User: A loop tryptophan stands out at this site on a bacterial MIP18 family-like domain-containing protein. We start with the target and a 73-residue minibinder.

Target: MSMHAAPPPSPSQSPLATGSQDAAESVIAALRTVYDPEIPVNVYDLGLVYRIAHEGGGAVEIDMTLTAPGCPVASEIVRMVEDAVQAVDGVVSVKVTLVFEPPWDKSRMSEETALELGLL

Starting binder: RHRILERAFRQIPSLEGLREELRRLGVRIEELKRELREEPFSPGERRSYESRIEIMEITYDALERFIRRKEAQ

Predicted complex (target, then binder):
Amino acid sequence: MSMHAAPPPSPSQSPLATGSQDAAESVIAALRTVYDPEIPVNVYDLGLVYRIAHEGGGAVEIDMTLTAPGCPVASEIVRMVEDAVQAVDGVVSVKVTLVFEPPWDKSRMSEETALELGLL
Amino acid sequence: RHRILERAFRQIPSLEGLREELRRLGVRIEELKRELREEPFSPGERRSYESRIEIMEITYDALERFIRRKEAQ
Repeated sequence: MSMHAAPPPSPSQSPLATGSQDAAESVIAALRTVYDPEIPVNVYDLGLVYRIAHEGGGAVEIDMTLTAPGCPVASEIVRMVEDAVQAVDGVVSVKVTLVFEPPWDKSRMSEETALELGLL
Repeated sequence: RHRILERAFRQIPSLEGLREELRRLGVRIEELKRELREEPFSPGERRSYESRIEIMEITYDALERFIRRKEAQ
């Protein structure tokens, strides 16, 4: 596990992950089932997930943001992420932390996702 | 071109539902634009709002075209 919080990933890059590669892939797949309430794209492909950490013993930590400050359904999105990741085999506990630095913008999406949305 | 958007639109089963979603989206876009004008956002927060609005406007235009195609069927 990381001893320090890693800086958020550069635009169009995967979030920083620690721990087993197979476990990270399973968590990413779960994150792809959770959608933004106003943009019909999952939270992972939107670039909202800033950090995924695998603590020993199946503890998972996720730092993520929202597409705008003051989202009225923020707690609901957090709960959906927690539920989706908790359902992954081998995950014992999940902690999701909302972070707002750096603020999200469209450059956090992959080129592929931006293209499919019609931004490019 | 808009594969993600059209997949989402197909999940709405009626023309009436599609029209209601278009109306709601238009209202929401105008609300976000008002907030952007009125709130003292940092530059990064402004970019977040602008990104969100841009995507929603593209969604609005795509949904409007999707509805018109359905009306022509």

Advisor: That is the target's Trp104. Every structure and binding effect here is inferred by computation, not observed. All mutations are in the binder, and each design builds on the best so far, the template.

User: Say whether Ile4His+Leu5Phe+Gly44Leu raises binding.

Advisor: It doesn't; predicted binding drops. In helix 1, His4 loses isoleucine's contact with target Val41, while Phe5 keeps leucine's partners. Leu44 reaches target Pro103, but binder His2 loses a backbone hydrogen bond. No single mutation can be blamed.

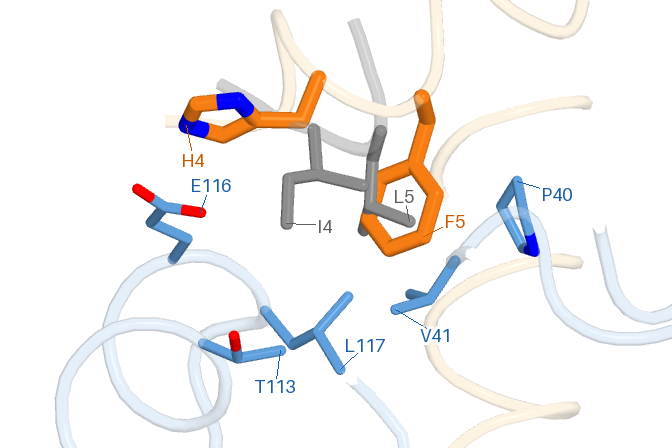
Ile4His+Leu5Phe near target Pro40, Val41 and Leu117, with old side chains gray, new ones orange and target residues blue. Here and below, any dashes link polar atoms that lie close in one sampled model; the text goes by what most predictions agree on, which may be fewer bonds.

User: Would you call Arg47Pro+Arg52Lys+Ile55Val a stronger or weaker binder?

Advisor: Neither; it is predicted to be comparable. In helix 3, Pro47 gives up a salt bridge to target Asp105, and the shorter Val55 loses target Leu117. Lys52 keeps the bridge to target Glu38 and hydrogen-bonds to Thr67, perhaps compensating.

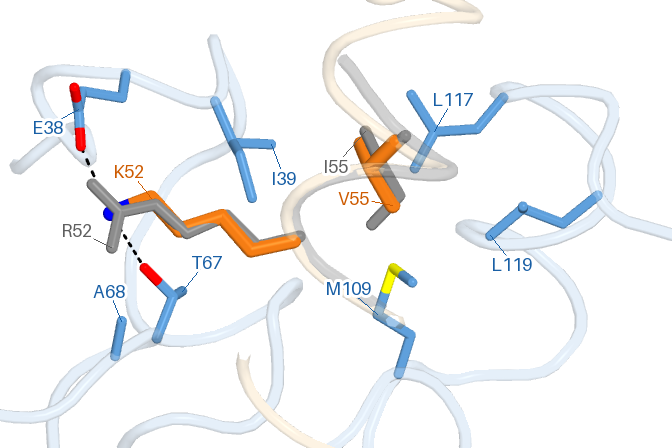
Arg52Lys+Ile55Val near target Glu38, Ile39 and Thr67.

User: Would Ser51Asp make binding worse or better?

Advisor: Better, by prediction, so it becomes the template. Like serine, this helix 3 aspartate touches target Trp104 and hydrogen-bonds to the Lys106 backbone. A carboxylate may accept that bond more strongly and suit the positive lysine, despite the like charge of target Asp105 nearby.

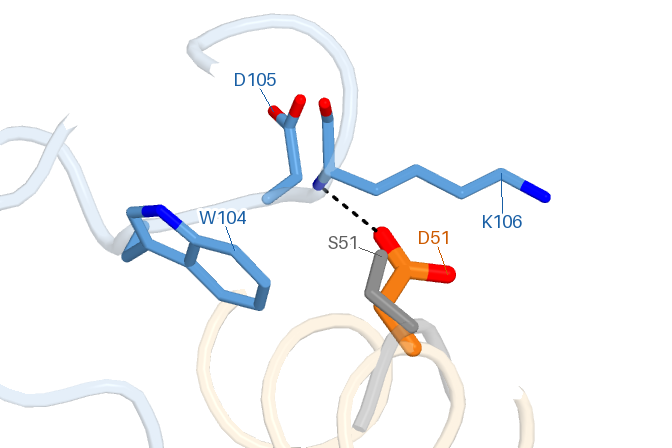
Ser51Asp beside target Trp104, Asp105 and Lys106.

User: Does His2Asn+Leu5Phe+Arg52Tyr bring stronger binding than the template?

Advisor: Yes, stronger binding is predicted, and all three carry forward. Tyr52 trades arginine's salt bridges to target Asp36 and Glu38 for a hydrogen bond to Asp36, its ring lying against Ile39 and Thr67. Phe5 still covers target Pro40 and Leu117, and Asn2 only grazes Glu116. Tyrosine changes the contacts most, but its effect isn't isolated.

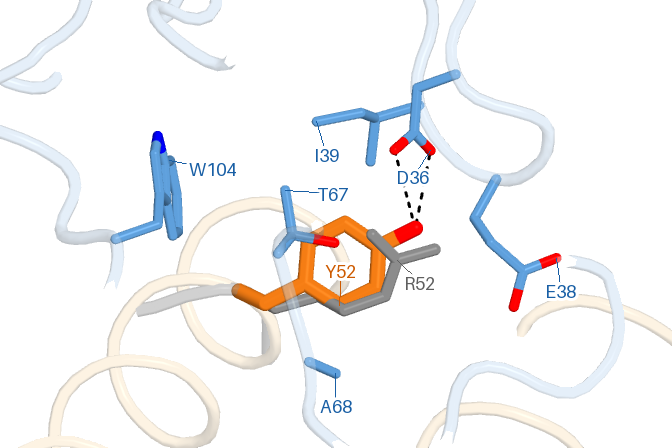
Arg52Tyr among target Asp36, Glu38, Ile39 and Thr67.

User: Characterise the outcome of Ala8Val+Arg28Ala+Glu45Asp.

Advisor: Impaired binding, as modelled. Val8 and Asp45 keep their contacts with target Pro40 and Pro69, respectively. Ala28, in helix 2, loses the salt bridge and nearly all contact with target Glu38, a plausible cost.

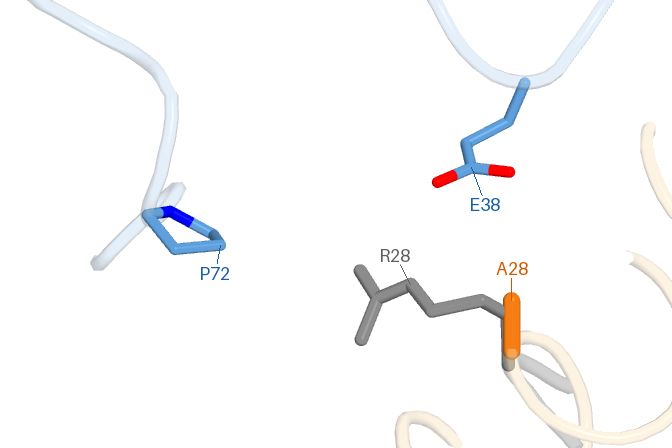
Arg28Ala near target Glu38 and Pro72.

User: Say whether Phe41Ala+Ile55Met raises binding.

Advisor: It doesn't; it is expected to lower it. Met55 reaches further, to target Leu46 and Trp104, but Ala41 in the binder's loop no longer touches target Pro69. Aromatic rings sit well on proline, so that loss may dominate.

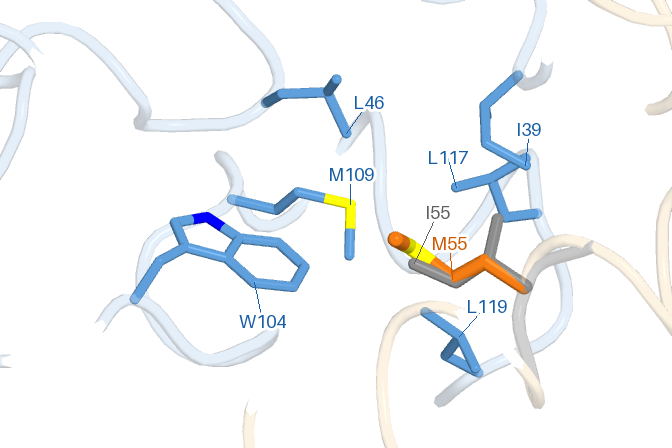
Ile55Met among target Ile39, Leu46, Trp104 and Met109.

User: Is Arg7Gln+Asp51Ile stronger or weaker?

Advisor: Much weaker, the prediction says. Position 7 has no lasting target contact either way. Isoleucine's side chain cannot make the hydrogen bond to the target's Lys106 backbone, the likelier cause, and binder Glu54 also loses its salt bridge to that lysine.

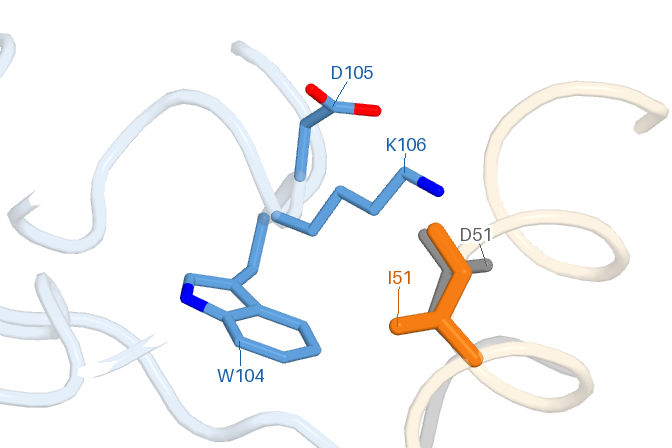
Asp51Ile beside target Trp104, Asp105 and Lys106.

User: Hypothetically, would Arg3Thr+Arg7Leu make it worse or better?

Advisor: Neither, as computed. These helix 1 positions make no stable contact with the target before or after, which probably explains their tolerance.

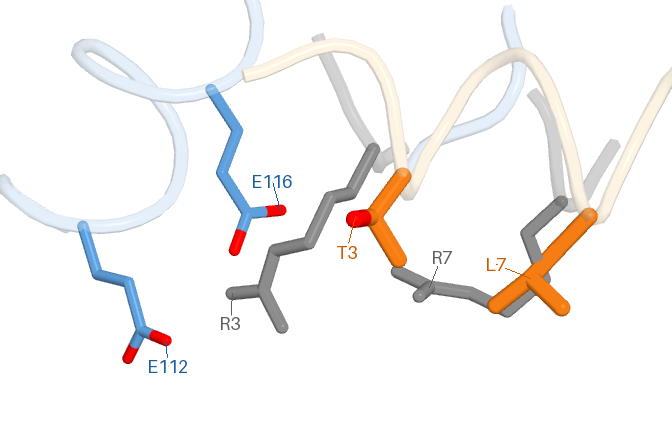
Arg3Thr+Arg7Leu with target Glu112 and Glu116.

User: Does Ile4Val+Thr59Val strengthen binding?

Advisor: No, predicted binding weakens. Val59 gains contact with target Pro40, but the smaller Val4 only brushes Glu116, which isoleucine rested against. Binder Tyr52 also loses its hydrogen bond to target Asp36, so the cost may be partly indirect.

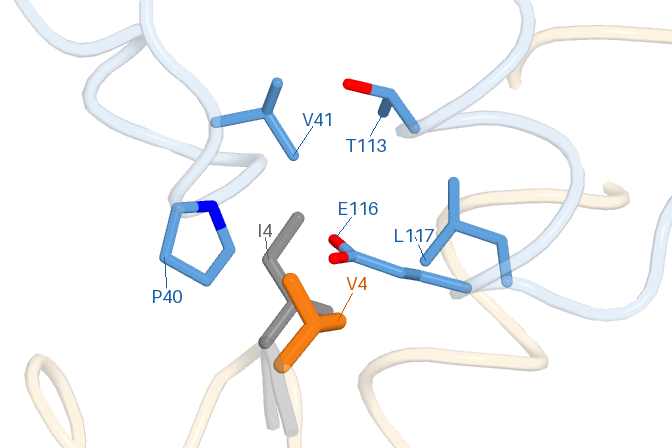
Ile4Val near target Pro40, Glu116 and Leu117.

User: Characterise Arg24His+Asp51Glu.

Advisor: Essentially unchanged binding is predicted. His24, in helix 2, drops a salt bridge to target Glu38. Glu51 loses target Trp104 but keeps the charge and the bond to the Lys106 backbone, suggesting that these matter more than chain length. The template retains Arg24 and Asp51.

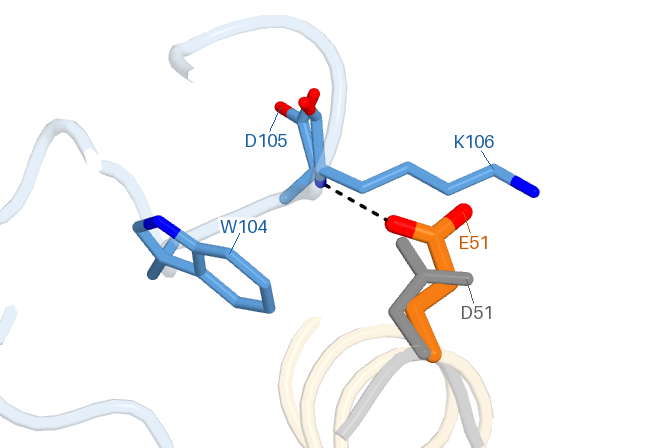
Asp51Glu beside target Trp104, Asp105 and Lys106.

User: Say whether Phe5Trp+Tyr52Phe+Met56Thr raises binding.

Advisor: It doesn't; modelled binding falls sharply. Trp5 adds a hydrogen bond to the target's Leu117 backbone, but Phe52 lacks the hydroxyl that bonded to target Asp36, and Thr56 loses methionine's contact with Glu38. Either loss, or tryptophan's bulk, could be responsible.

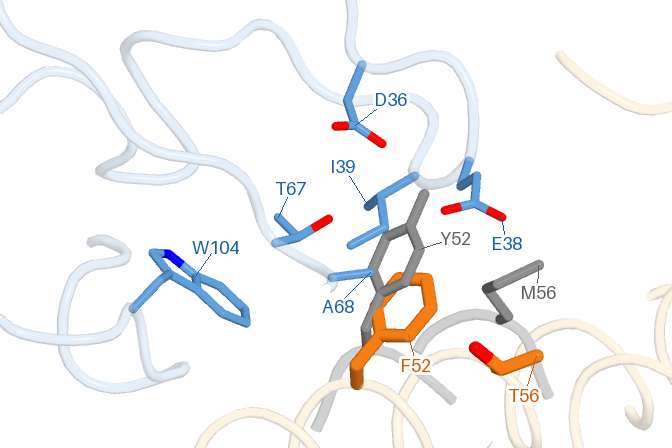
Tyr52Phe+Met56Thr near target Asp36, Glu38 and Ile39.

User: Would Ile4Met+Arg28Gln give a stronger or weaker binder?

Advisor: Stronger, by prediction, and it becomes the template. Where isoleucine touched target Glu116, the longer, flexible Met4 also reaches hydrophobic Pro40 and Leu117, which may explain the gain. Gln28 stays against target Glu38 without a salt bridge, so that charge appears dispensable.

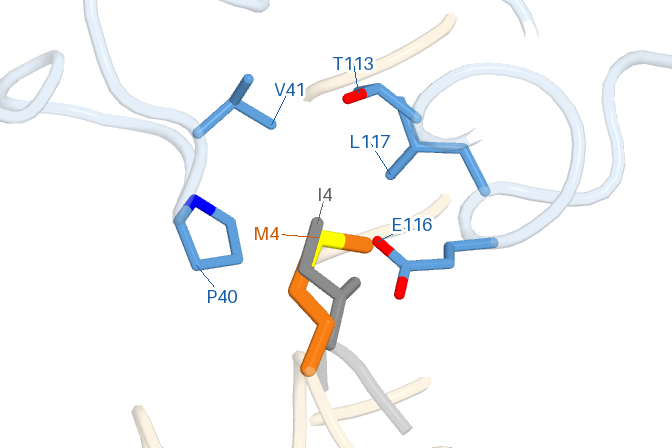
Ile4Met near target Pro40, Glu116 and Leu117.

User: Would Glu45Leu+Tyr49Phe+Glu54Tyr make binding worse or better?

Advisor: Far worse, as predicted, and the binder cannot be placed reliably, so new contacts can't explain it. In the template, these helix 3 residues span the site: Glu45 and Tyr49 touch target Pro69, and Glu54 pairs with Lys106, a salt bridge tyrosine cannot form.

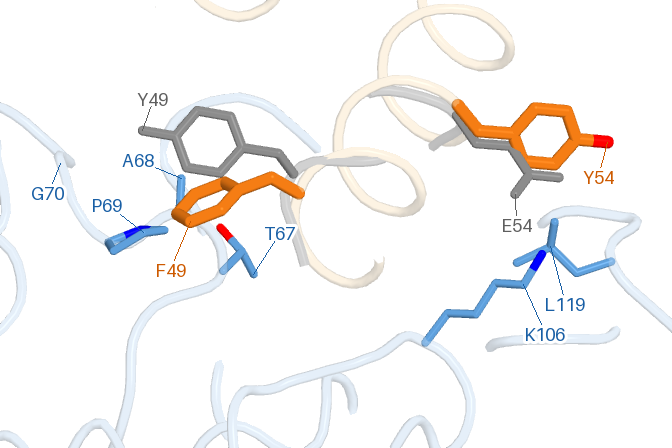
Tyr49Phe+Glu54Tyr laid onto the template's pose, near target Ala68, Pro69 and Lys106.

User: Does Leu32Phe+Tyr52Gln bring stronger binding?

Advisor: No, computed binding weakens greatly. Position 32 goes from no lasting contact to skimming target Ala68. Gln52 hydrogen-bonds to target Thr67 but abandons Asp36, Glu38 and Ile39, suggesting that polarity alone cannot replace tyrosine's ring and reach.

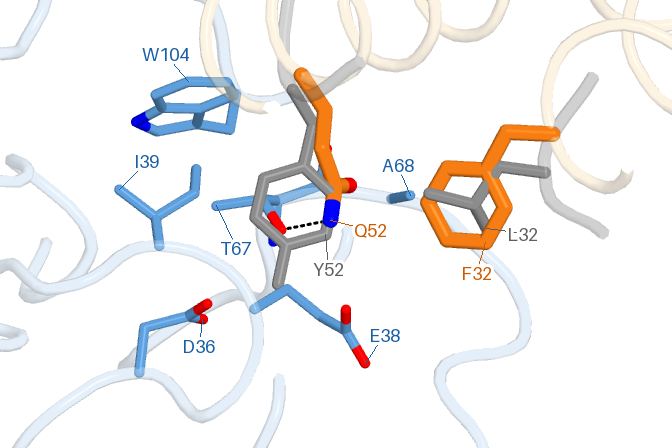
Tyr52Gln+Leu32Phe near target Asp36, Ile39, Thr67 and Ala68.

User: Characterise Met4Arg+Arg24Tyr+Gly44Ala.

Advisor: Severely impaired binding is predicted. Arg4 forms salt bridges to target Asp45 and Glu116 but loses Leu117. Tyr24 swaps a salt bridge to target Glu38 for a hydrogen bond, and Ala44 meets Pro103. New charge pairs may not repay the lost hydrophobic contact, though the cause isn't isolated.

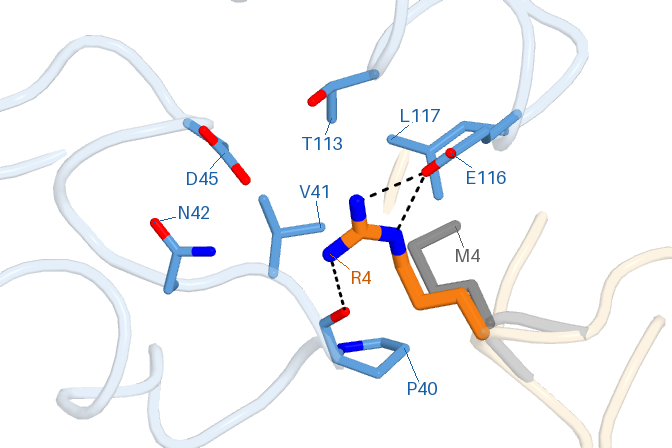
Met4Arg near target Pro40, Asp45, Glu116 and Leu117.

User: Say whether Phe5Leu+Arg24Gln+Glu54Lys raises binding.

Advisor: It doesn't; a large drop is predicted. Leu5 keeps phenylalanine's partners, and Gln24 loses target Glu38, as His24 did without evident harm. That points toward Lys54, which replaces the salt bridge to target Lys106 with a like charge.

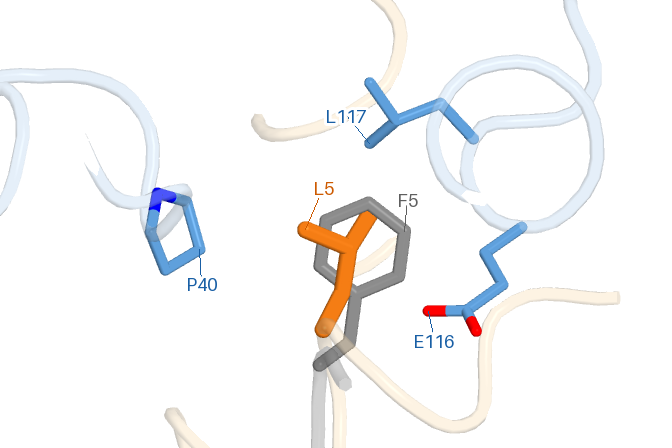
Phe5Leu near target Pro40, Glu116 and Leu117.

User: Is Met4Leu+Leu32Val+Ser48Val stronger or weaker?

Advisor: Much weaker, as modelled. Leu4 gains target Val41 but loses Leu117, and Val32, like leucine, stays off the target. Val48, in helix 3, touches more of the target but forfeits serine's hydrogen bond to the Trp104 backbone, which extra hydrophobic contact may not replace.

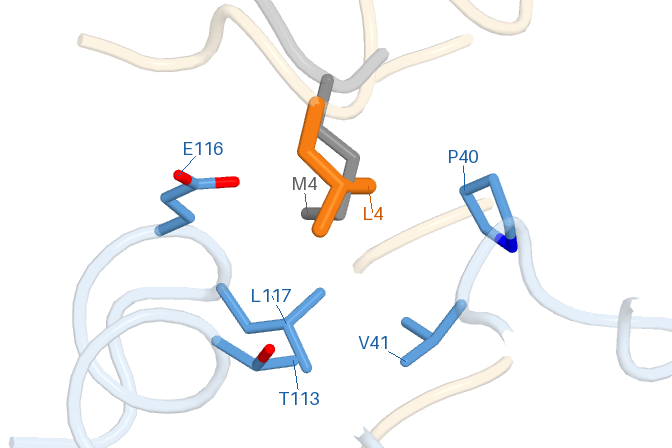
Met4Leu near target Pro40, Val41 and Leu117.

User: Which design is best overall?

Advisor: The one carrying His2Asn+Ile4Met+Leu5Phe+Arg28Gln+Ser51Asp+Arg52Tyr. It is predicted to bind far better than the start, with a confidently modelled interface.

Final binder: RNRMFERAFRQIPSLEGLREELRRLGVQIEELKRELREEPFSPGERRSYEDYIEIMEITYDALERFIRRKEAQ

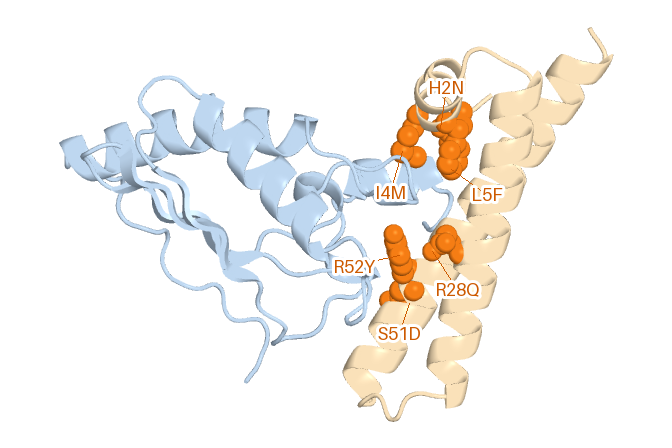
The final complex, target pale blue and binder pale orange, with side chains that differ from the start as orange spheres.

User: What does this target want from a binder?

Advisor: The predictions favor a helix 3 that hydrogen-bonds to the target's loop backbone: Ser48 to target Trp104, and aspartate or glutamate at 51 to target Lys106, with binder Glu54 pairing with that lysine. At 52 they favor tyrosine, whose hydroxyl reaches target Asp36 while its ring covers Ile39 and Thr67.

Around this polar center, they favor hydrophobic contact: binder Met4 and Phe5 over target Pro40 and Leu117, Ile55 and Ile58 against target Leu119, and Phe41 and Tyr49 on target Pro69. Binder positions 3 and 7 look permissive, and the salt bridge from either 24 or 28 appears expendable.

They argue against hydrophobic replacements at 48 or 51, positive charge at 54, removing the hydroxyl or ring at 52, and shrinking or charging position 4. Most of these preferences come from combined mutations, so they remain inferences; only Ser51Asp is assessed alone.